# Changes to a nanobody against a macrophage migration inhibitory factor-like protein

The target was a macrophage migration inhibitory factor-like protein from Pentapetalae.

Target sequence: MPCLNISTNVSLEGVDTSSILSEATSTVAKIIGKPESYVMIVLKGSVPISFGGTEQPAAYGELVSIGGLNPDVNKKLSASIATILESKLKVPKSRYFLKFYDAKASDLTS

Starting nanobody, numbered sequentially along the chain: DVQLQESGGGLVQAGGSLRLSCAASGSIDDFLAMGWWRQAPGKEREFVARIDFLGFIFLADSVKGRFTISIDSAENTLALQMNRLKPEDTAVYYCFADDEERYWGQGTQVTVSS

Modelled complex:
């Protein structure tokens, strides 16, 4: 039910994407409090991104969940995903955003 | 209001080992991640290693196979075991801890002589 969609201008060539997907899955599941089997992670690399007038490493993410989101959870998710992107993709914490969507079940079935 | 204090730095010959420790004023089990950055003279601060609250570890390519990061919950410390040290590992090593914000230690000098 939780789906994290991340776009970055960093190339995924030569990157261990399986480890990113696995760490992100565990992180989202633990913080939201849902089974890993309900978590989807989508990672898109080499997406053109400009932020602050530069194309330096950056990322944008969206997290959709049927429940389990509130300001405290959102802050923890943002901080934890930032750590993964910083260490594994060298995206500075200041150059990524994560937008949260608290959805109804009907919003995810069509 | 988190305080971090590094220790264990010093002078060591190339090929040698050092163990850095980072003591935290609060419970380190409450942080989302902890780790190390380093800064050599005249260079920008560079990522070394981190461990997150789920136990996931990531090391910079330059230290993989030589450095090990660990948490000792009983001692409330973060450790960095540095083996097979090279002159290019010479730097001030900074401990960091993340919750919603990032906290830094004061740094400890590591000098590797050839």
């Amino acid at each position: 039910m939780p789906c994290l969609n991340i776009s970055t201008n960093v190339s995924l060539e030569g990157v261990d994407t399986s480890s990113i997907l696995s760490e992100a899955t565990s992180t989202v599941a633990k913080i939201i409090g849902k089974p890993e089997s309900y978590v989807m992670i989508v990672l898109k690399g080499s997406v053109p991104i400009s932020f602050g007038g530069t194309e330096q490493p950056a990322a944008y993410g969206e997290l959709v969940s049927i429940g389990g989101l509130n300001p405290d959870v959102n802050k923890k998710l943002s901080a934890s995903i930032a750590t993964i992107l910083e260490s594994k993709l060298k995206v500075p914490k200041s150059r990524y955003f994560l937008k949260f969507y608290d959805a109804k079940a009907s919003d995810l079935t069509s | 209001d988190v305080q971090l204090q590094e220790s264990g730095g010093g002078l060591v010959q190339a090929g040698g080992s050092l163990r850095l420790s980072c003591a935290a004023s609060g419970s380190i089990d409450d942080f989302l991640a902890m780790g190390w950055w380093r800064q050599a003279p005249g260079k920008e601060r560079e990522f070394v290693a981190r461990i997150d609250f789920l136990g996931f570890i990531f090391l910079a390519d330059s230290v993989k196979g030589r450095f090990t990061i660990s948490i000792d919950s009983a001692e409330n410390t973060l450790a960095l075991q540095m083996n097979r040290l090279k002159p290019e590992d010479t730097a001030v090593y900074y401990c960091f801890a993340d919750d919603e914000e990032r906290y830094w230690g004061q740094g400890t000098q590591v000098t590797v002589s050839s």

Every complex here was modeled, and every binding outcome was predicted from those models rather than measured.

Round 1. We began with F58L in the binder's CDR2, where phenylalanine rested against the target's helical residues S87 and K88. Predicted binding by the F58L variant trailed far behind that of the parent sequence, our best design at that point. The variant had no reliable placement on the target. Leucine is also hydrophobic, but it lacks the broad, flat face that may have supported this contact.

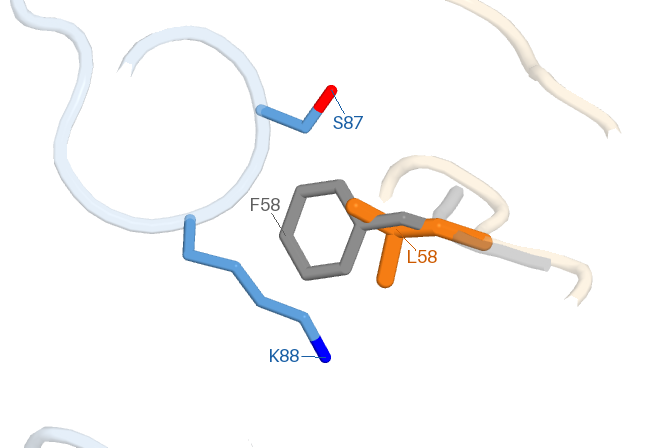
F58L beside target S87 and K88, with the old side chain gray, the new one orange and target residues blue. In every panel, a dashed line is a polar contact in that particular model; only those that persist from model to model count as bonds in the text.

Round 2. R50S+R102N replaced two binder arginines. R50, in CDR2, formed a salt bridge with target E23 and a hydrogen bond to target S87, while R102, in CDR3, bridged to target E86. The computed outcome was a greatly destabilized complex, with no dependable pose. Short, neutral side chains could not preserve those salt bridges, a likely cost, though we could not divide the blame between the changes.

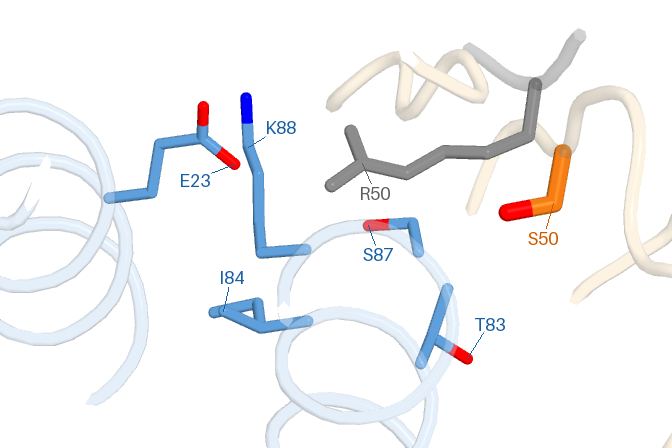
R50S with target E23, T83, I84, S87 and K88.

Round 3. D99I changed a CDR3 aspartate that only grazed target A79. Given D99I, the model expected sharply diminished binding, and it could not settle on an arrangement. So faint a contact did not explain the loss; perhaps aspartate helped shape the binder's loop.

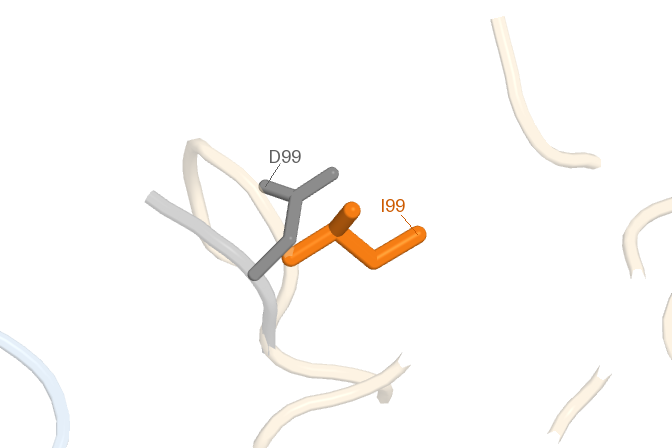
D99I laid onto the parent's pose, with no target residue close enough to draw.

Round 4. R102T changed only the CDR3 arginine, which paired with target E86 and lay against the like-charged K93 in a target loop. Variant R102T behaved in the prediction as a severely compromised binder, and its position was uncertain. Threonine has neither arginine's reach nor its charge, so the bridge to E86 was probably worth more than any relief from repulsion by K93.

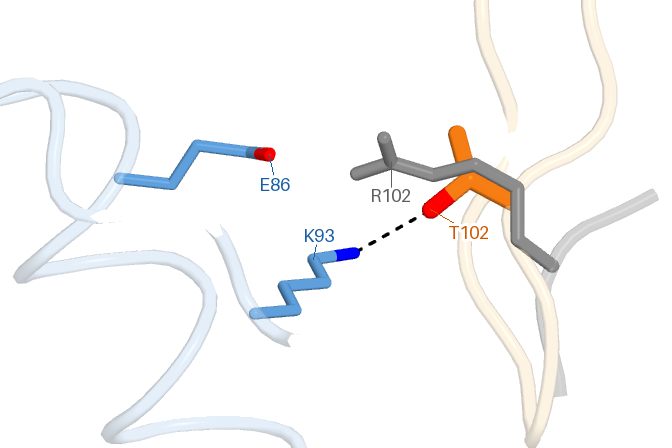
R102T with target E86 and K93.

Round 5. F56L altered the CDR2 phenylalanine lying against E23 and S26 on a target helix. Modeled binding by this variant fell well short of that of the parent sequence, and no trustworthy pose emerged. Hydrophobicity alone was apparently insufficient here; a flat ring may have covered the helix surface better than a branched chain could.

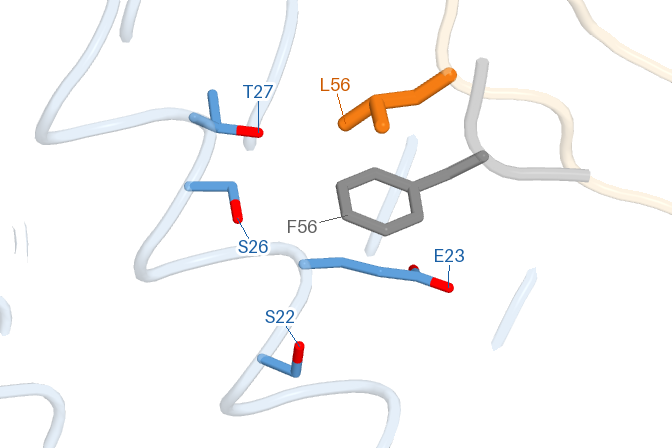
F56L with target S22, E23, S26 and T27.

Round 6. I57Y changed the next CDR2 residue, an isoleucine with no lasting contact with the target. The predicted outcome was a more stable complex, and the variant became the parent sequence. Tyrosine made no persistent contact either, so the interface offered no explanation, although an indirect effect on the loop was possible.

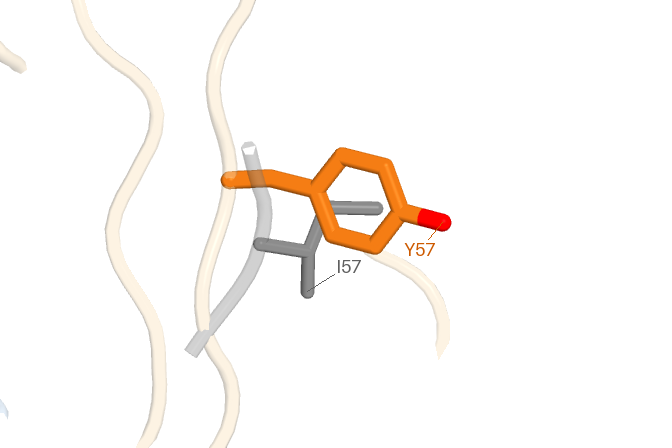
I57Y, with no target residue near enough to be shown.

Round 7. F56W+F58W enlarged two CDR2 rings, the first on target E23 and S26 and the second on target S87 and K88. Given this pair, the model expected much weaker binding and produced no convincing pose. Tryptophan retained aromatic character, but its bulk may have crowded either site or both.

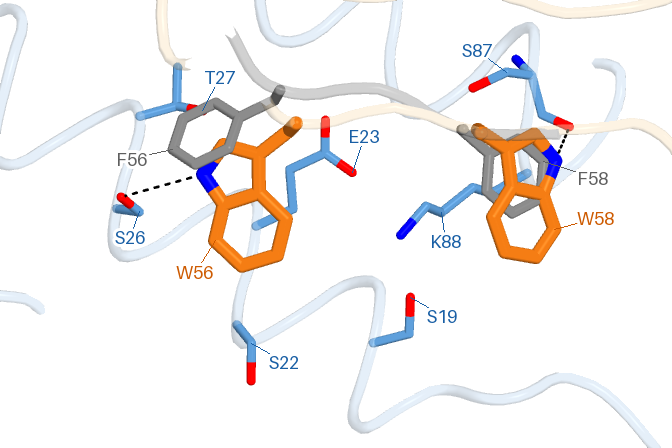
F56W+F58W with target S22, E23, S26, S87 and K88 among the residues drawn.

Round 8. F58G removed the binder side chain that lay on target S87 and K88. Variant F58G behaved in the model as a badly compromised binder, and we kept the I57Y parent. Its placement was unreliable. Glycine leaves a gap and loosens the backbone, and this sequence may have had nothing to offset that.

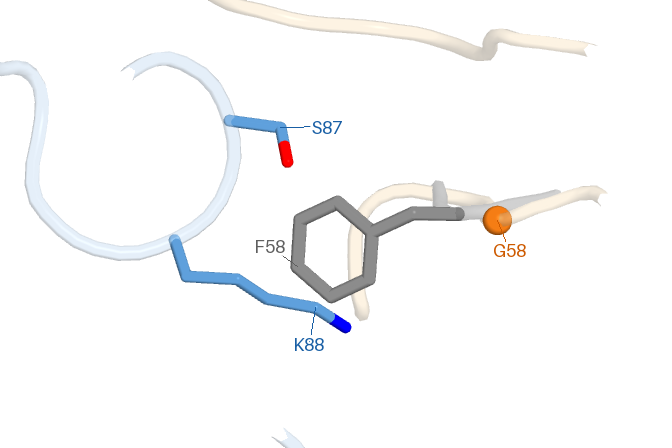
F58G with target S87 and K88.

Round 9. D52N+F58G combined that same loss of the ring on target S87 and K88 with a change to CDR2's D52, whose negative charge sat near that of target E23. Predicted binding by this variant surpassed that of the parent sequence, and we carried both changes forward. Binder N52 now formed a hydrogen bond to E23, G58 merely brushed K88, and binder F56 gained contact with target S22. The only difference from round 8 was D52N, so trading repulsion for a hydrogen bond was the likely source of the gain. Whether glycine contributed or was simply tolerated remained open.

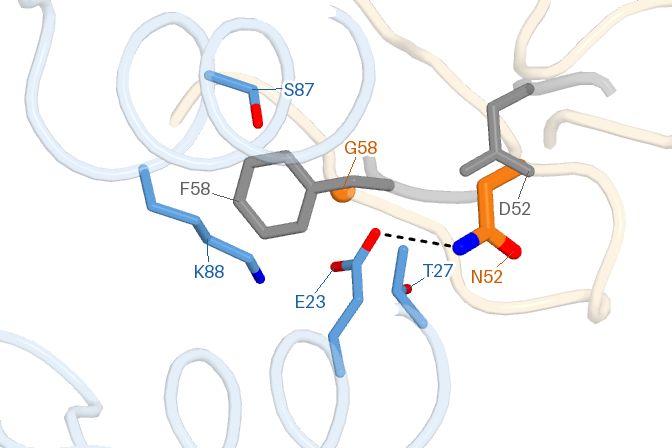
D52N+F58G with target E23, T27, S87 and K88.

Round 10. L32D took us to CDR1, where leucine leaned on the target's helical K76. The computed outcome was a strongly destabilized complex without a well-defined pose. An acid beside a lysine might sound attractive, but much of a lysine side chain is hydrocarbon. Leucine probably suited that nonpolar stretch, whereas aspartate is short and costly to strip of water.

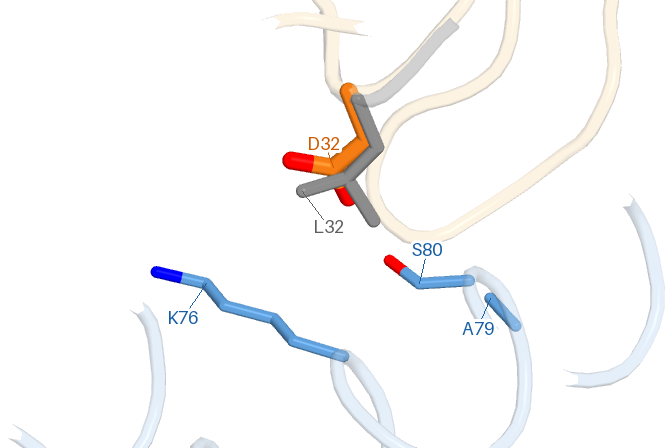
L32D laid onto the parent's pose, with target K76, A79 and S80.

Round 11. L54F+E100D changed CDR2's L54, which touched target S26 and K30, and CDR3's E100, which lay against target K75 and near the like-charged target D72. Given these changes, the model expected greatly diminished binding and could not place the nanobody reliably. The larger ring might have crowded the helix, or the shorter acid might have fallen short of K75; this round could not distinguish them.

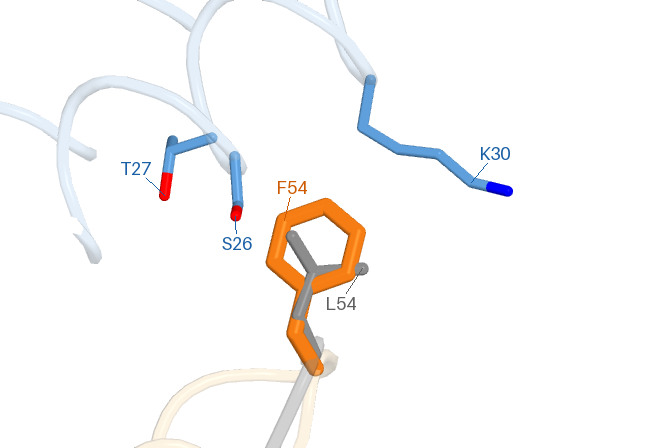
L54F laid onto the parent's pose, with target S26, T27 and K30.

Round 12. F56Y added a hydroxyl to the binder ring that now covered target S22, E23 and S26. Variant F56Y behaved in the prediction as roughly equivalent to the parent sequence, so we kept phenylalanine. Tyrosine preserved that packing and added a hydrogen bond to S26. The shared ring seemed to be what mattered, with the new bond perhaps only replacing bonds to water.

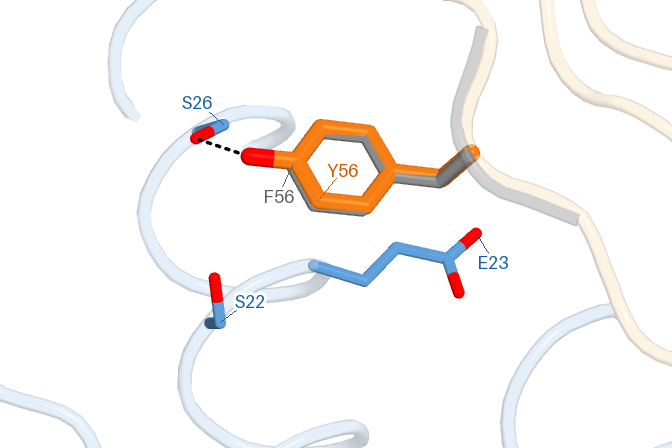
F56Y with target S22, E23 and S26.

Round 13. L32P+L54E replaced the binder leucines resting on target K76 and on target S26 and K30, respectively. Modeled binding by the variant lagged far behind that of the parent sequence, and its pose was unresolved. Proline could have distorted CDR1, and glutamate put a charge into a nonpolar contact. Either might have been responsible, and the nearby K30 evidently offered no rescue.

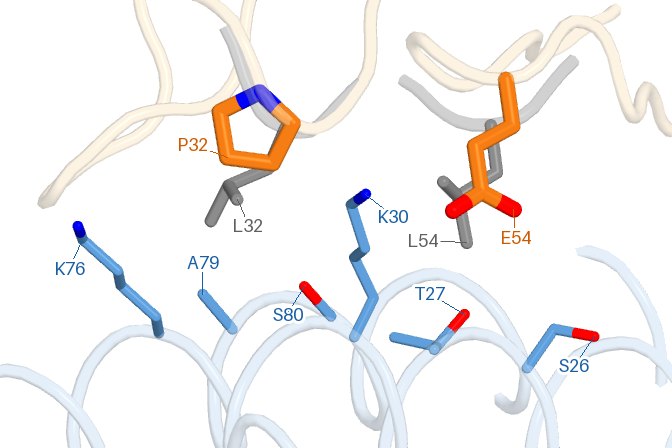
L32P+L54E laid onto the parent's pose, with target S26, T27, K30, K76, A79 and S80.

Round 14. F56N put a small amide in place of the binder ring on target S22, E23 and S26. The predicted outcome was a much less stable complex, with no credible arrangement of the partners. Although those target residues are polar, hydrogen-bonding ability apparently could not substitute for a ring's surface, in keeping with the leucine and tyrosine results.

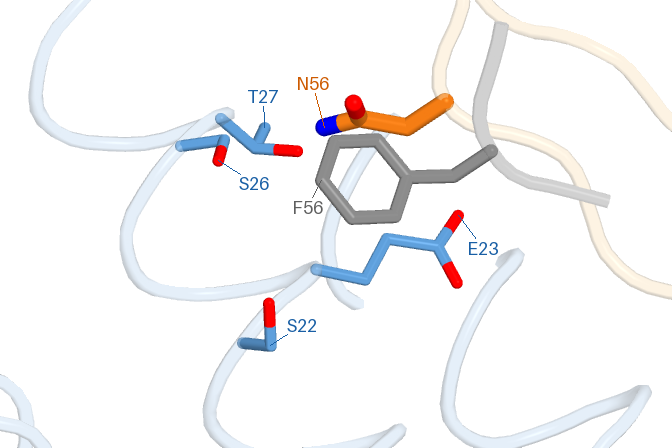
F56N with target S22, E23, S26 and T27.

Round 15. R50A+F56H changed that ring again, along with the binder arginine that bridged to target E23, lay against target T83 and S87, and hydrogen-bonded to S87. Given R50A+F56H, the model expected severely diminished binding and found no secure pose. Alanine gave up arginine's link between separate helical stretches, and histidine offered a smaller, more polar ring. Both were plausible costs, but neither was isolated.

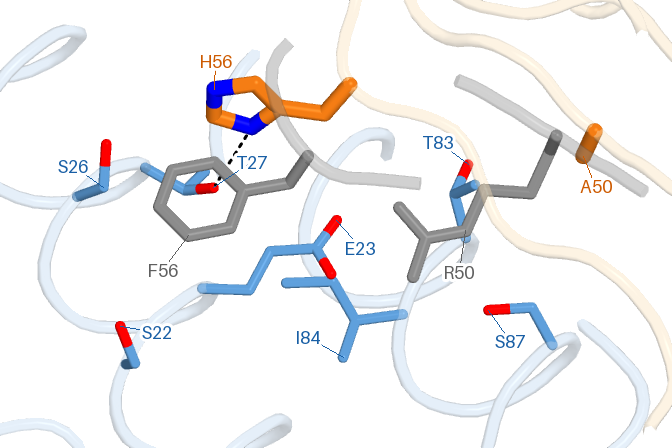
R50A+F56H with target S22, E23, S26, T83 and S87 among the residues drawn.

Round 16. L54F, now by itself, replaced the binder leucine on target S26 and K30. Variant L54F behaved computationally as a heavily compromised binder, lacking a reliable pose. The rigid ring probably fitted this spot poorly. This change was therefore enough to account for round 11, leaving the effect of E100D unknown.

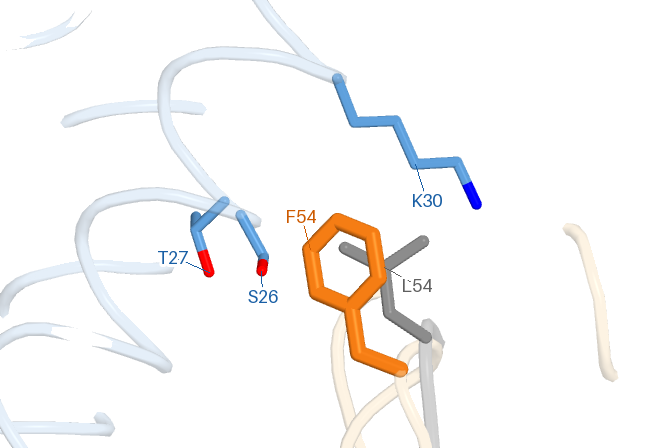
L54F with target S26, T27 and K30.

Round 17. Y57I restored the binder's original isoleucine in place of a tyrosine that by now just skimmed target K88. Predicted binding by the Y57I variant exceeded that of the parent sequence, and it became the new parent. Isoleucine also only skimmed K88, but binder R50 was no longer close to the like-charged K88, nor binder E100 to target D72. A small shift may have eased those repulsions. Since the opposite change had helped in round 6, the preference here seemed to depend on the neighboring residues, which now included N52 and G58.

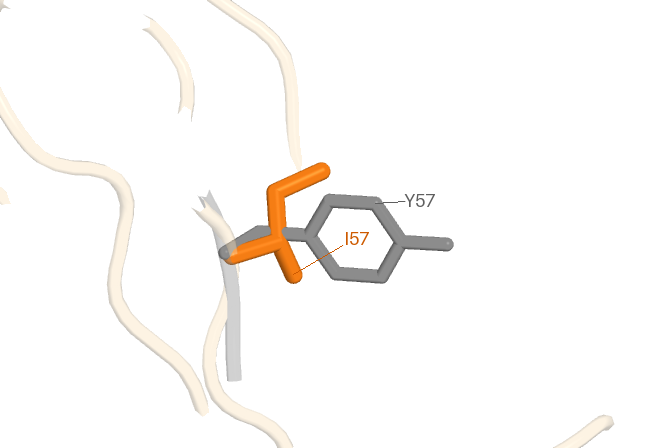
Y57I, with no target residue within drawing distance.

Round 18. L32M+E100Q changed the CDR1 leucine on target K76 and the CDR3 glutamate on target K75. The modeled outcome was a substantially destabilized complex. Both new side chains still touched their lysines, yet binder F53 lost its packing on target K30, and binder R102 lost its packing on target K93. Methionine's different shape or glutamine's missing charge may have shifted the nanobody enough to loosen contacts elsewhere.

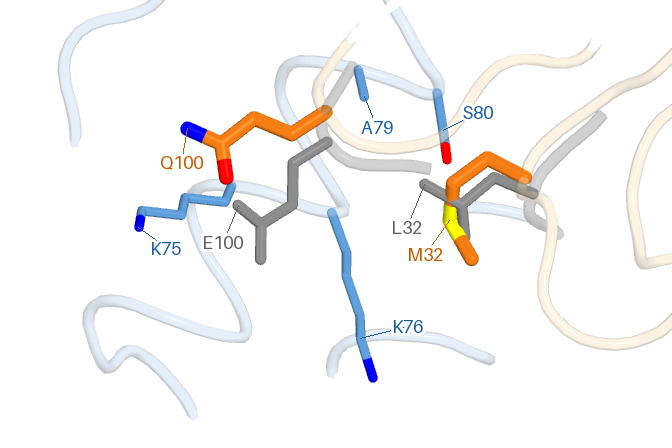
L32M+E100Q with target K75, K76, A79 and S80.

Round 19. L32T+F56N replaced the binder leucine on target K76 and the binder ring on target S22, E23 and S26. Given this combination, the model expected far poorer binding and left the pose undetermined. F56N alone had caused a large predicted loss on the previous parent, so it may have sufficed here, and we could not judge threonine separately.

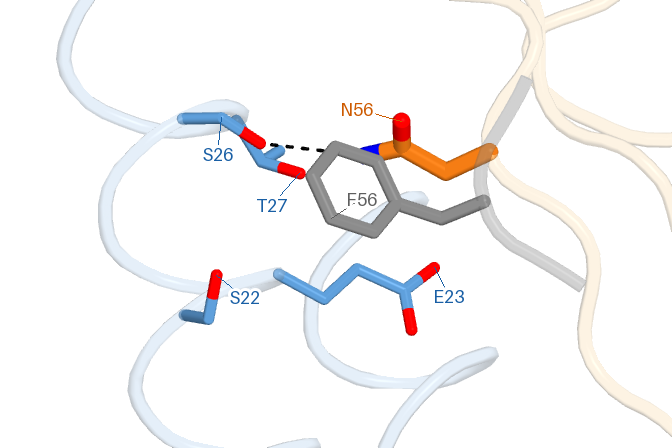
F56N with target S22, E23, S26 and T27.

The best design overall came from round 17. It differed from the start only by D52N+F58G, its modeled interface was confident, and its predicted binding was far better than the starting nanobody's.

Final sequence: DVQLQESGGGLVQAGGSLRLSCAASGSIDDFLAMGWWRQAPGKEREFVARINFLGFIGLADSVKGRFTISIDSAENTLALQMNRLKPEDTAVYYCFADDEERYWGQGTQVTVSS

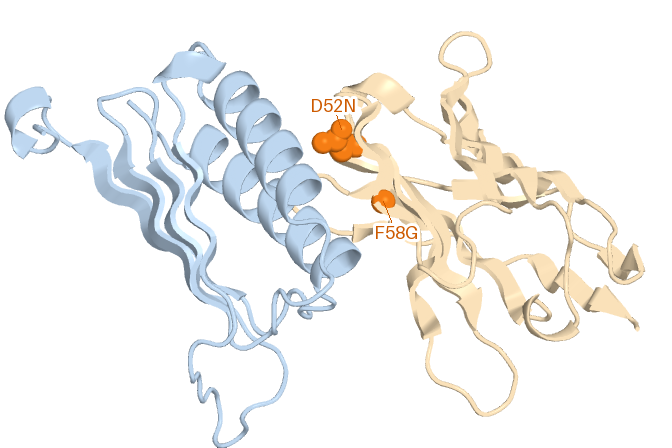
The whole final complex, with the target pale blue, the binder pale orange and side chains that differ from the start as orange spheres.

So what did this target want? Along its helix from S22 to I31, the predictions favored a neutral hydrogen-bonding partner for E23, supplied by binder N52, with R50 providing the opposite charge and reaching across to target T83 and S87. They favored phenylalanine or tyrosine at binder position 56, and leucine at 54 beside target S26 and K30.

On the rest of the surface, they favored arginine at binder position 102 for target E86, leucine at 32 for target K76, and, for unclear reasons, aspartate at 99. Binder E100 lay on target K75, though neither it nor R50 was ever changed alone. Other binder contacts were never varied: F53 on target K30 and I31, framework W37 and F47 on target E86 and S87, and D98 bonded to target T83 and K93.

The predictions argued against an acid at binder position 52 or 32, leucine or a small polar residue at 56, phenylalanine at 54, and shortening R102. They accepted glycine at 58 only alongside N52, and their preference at 57 reversed as its neighbors changed, so those choices were best judged together.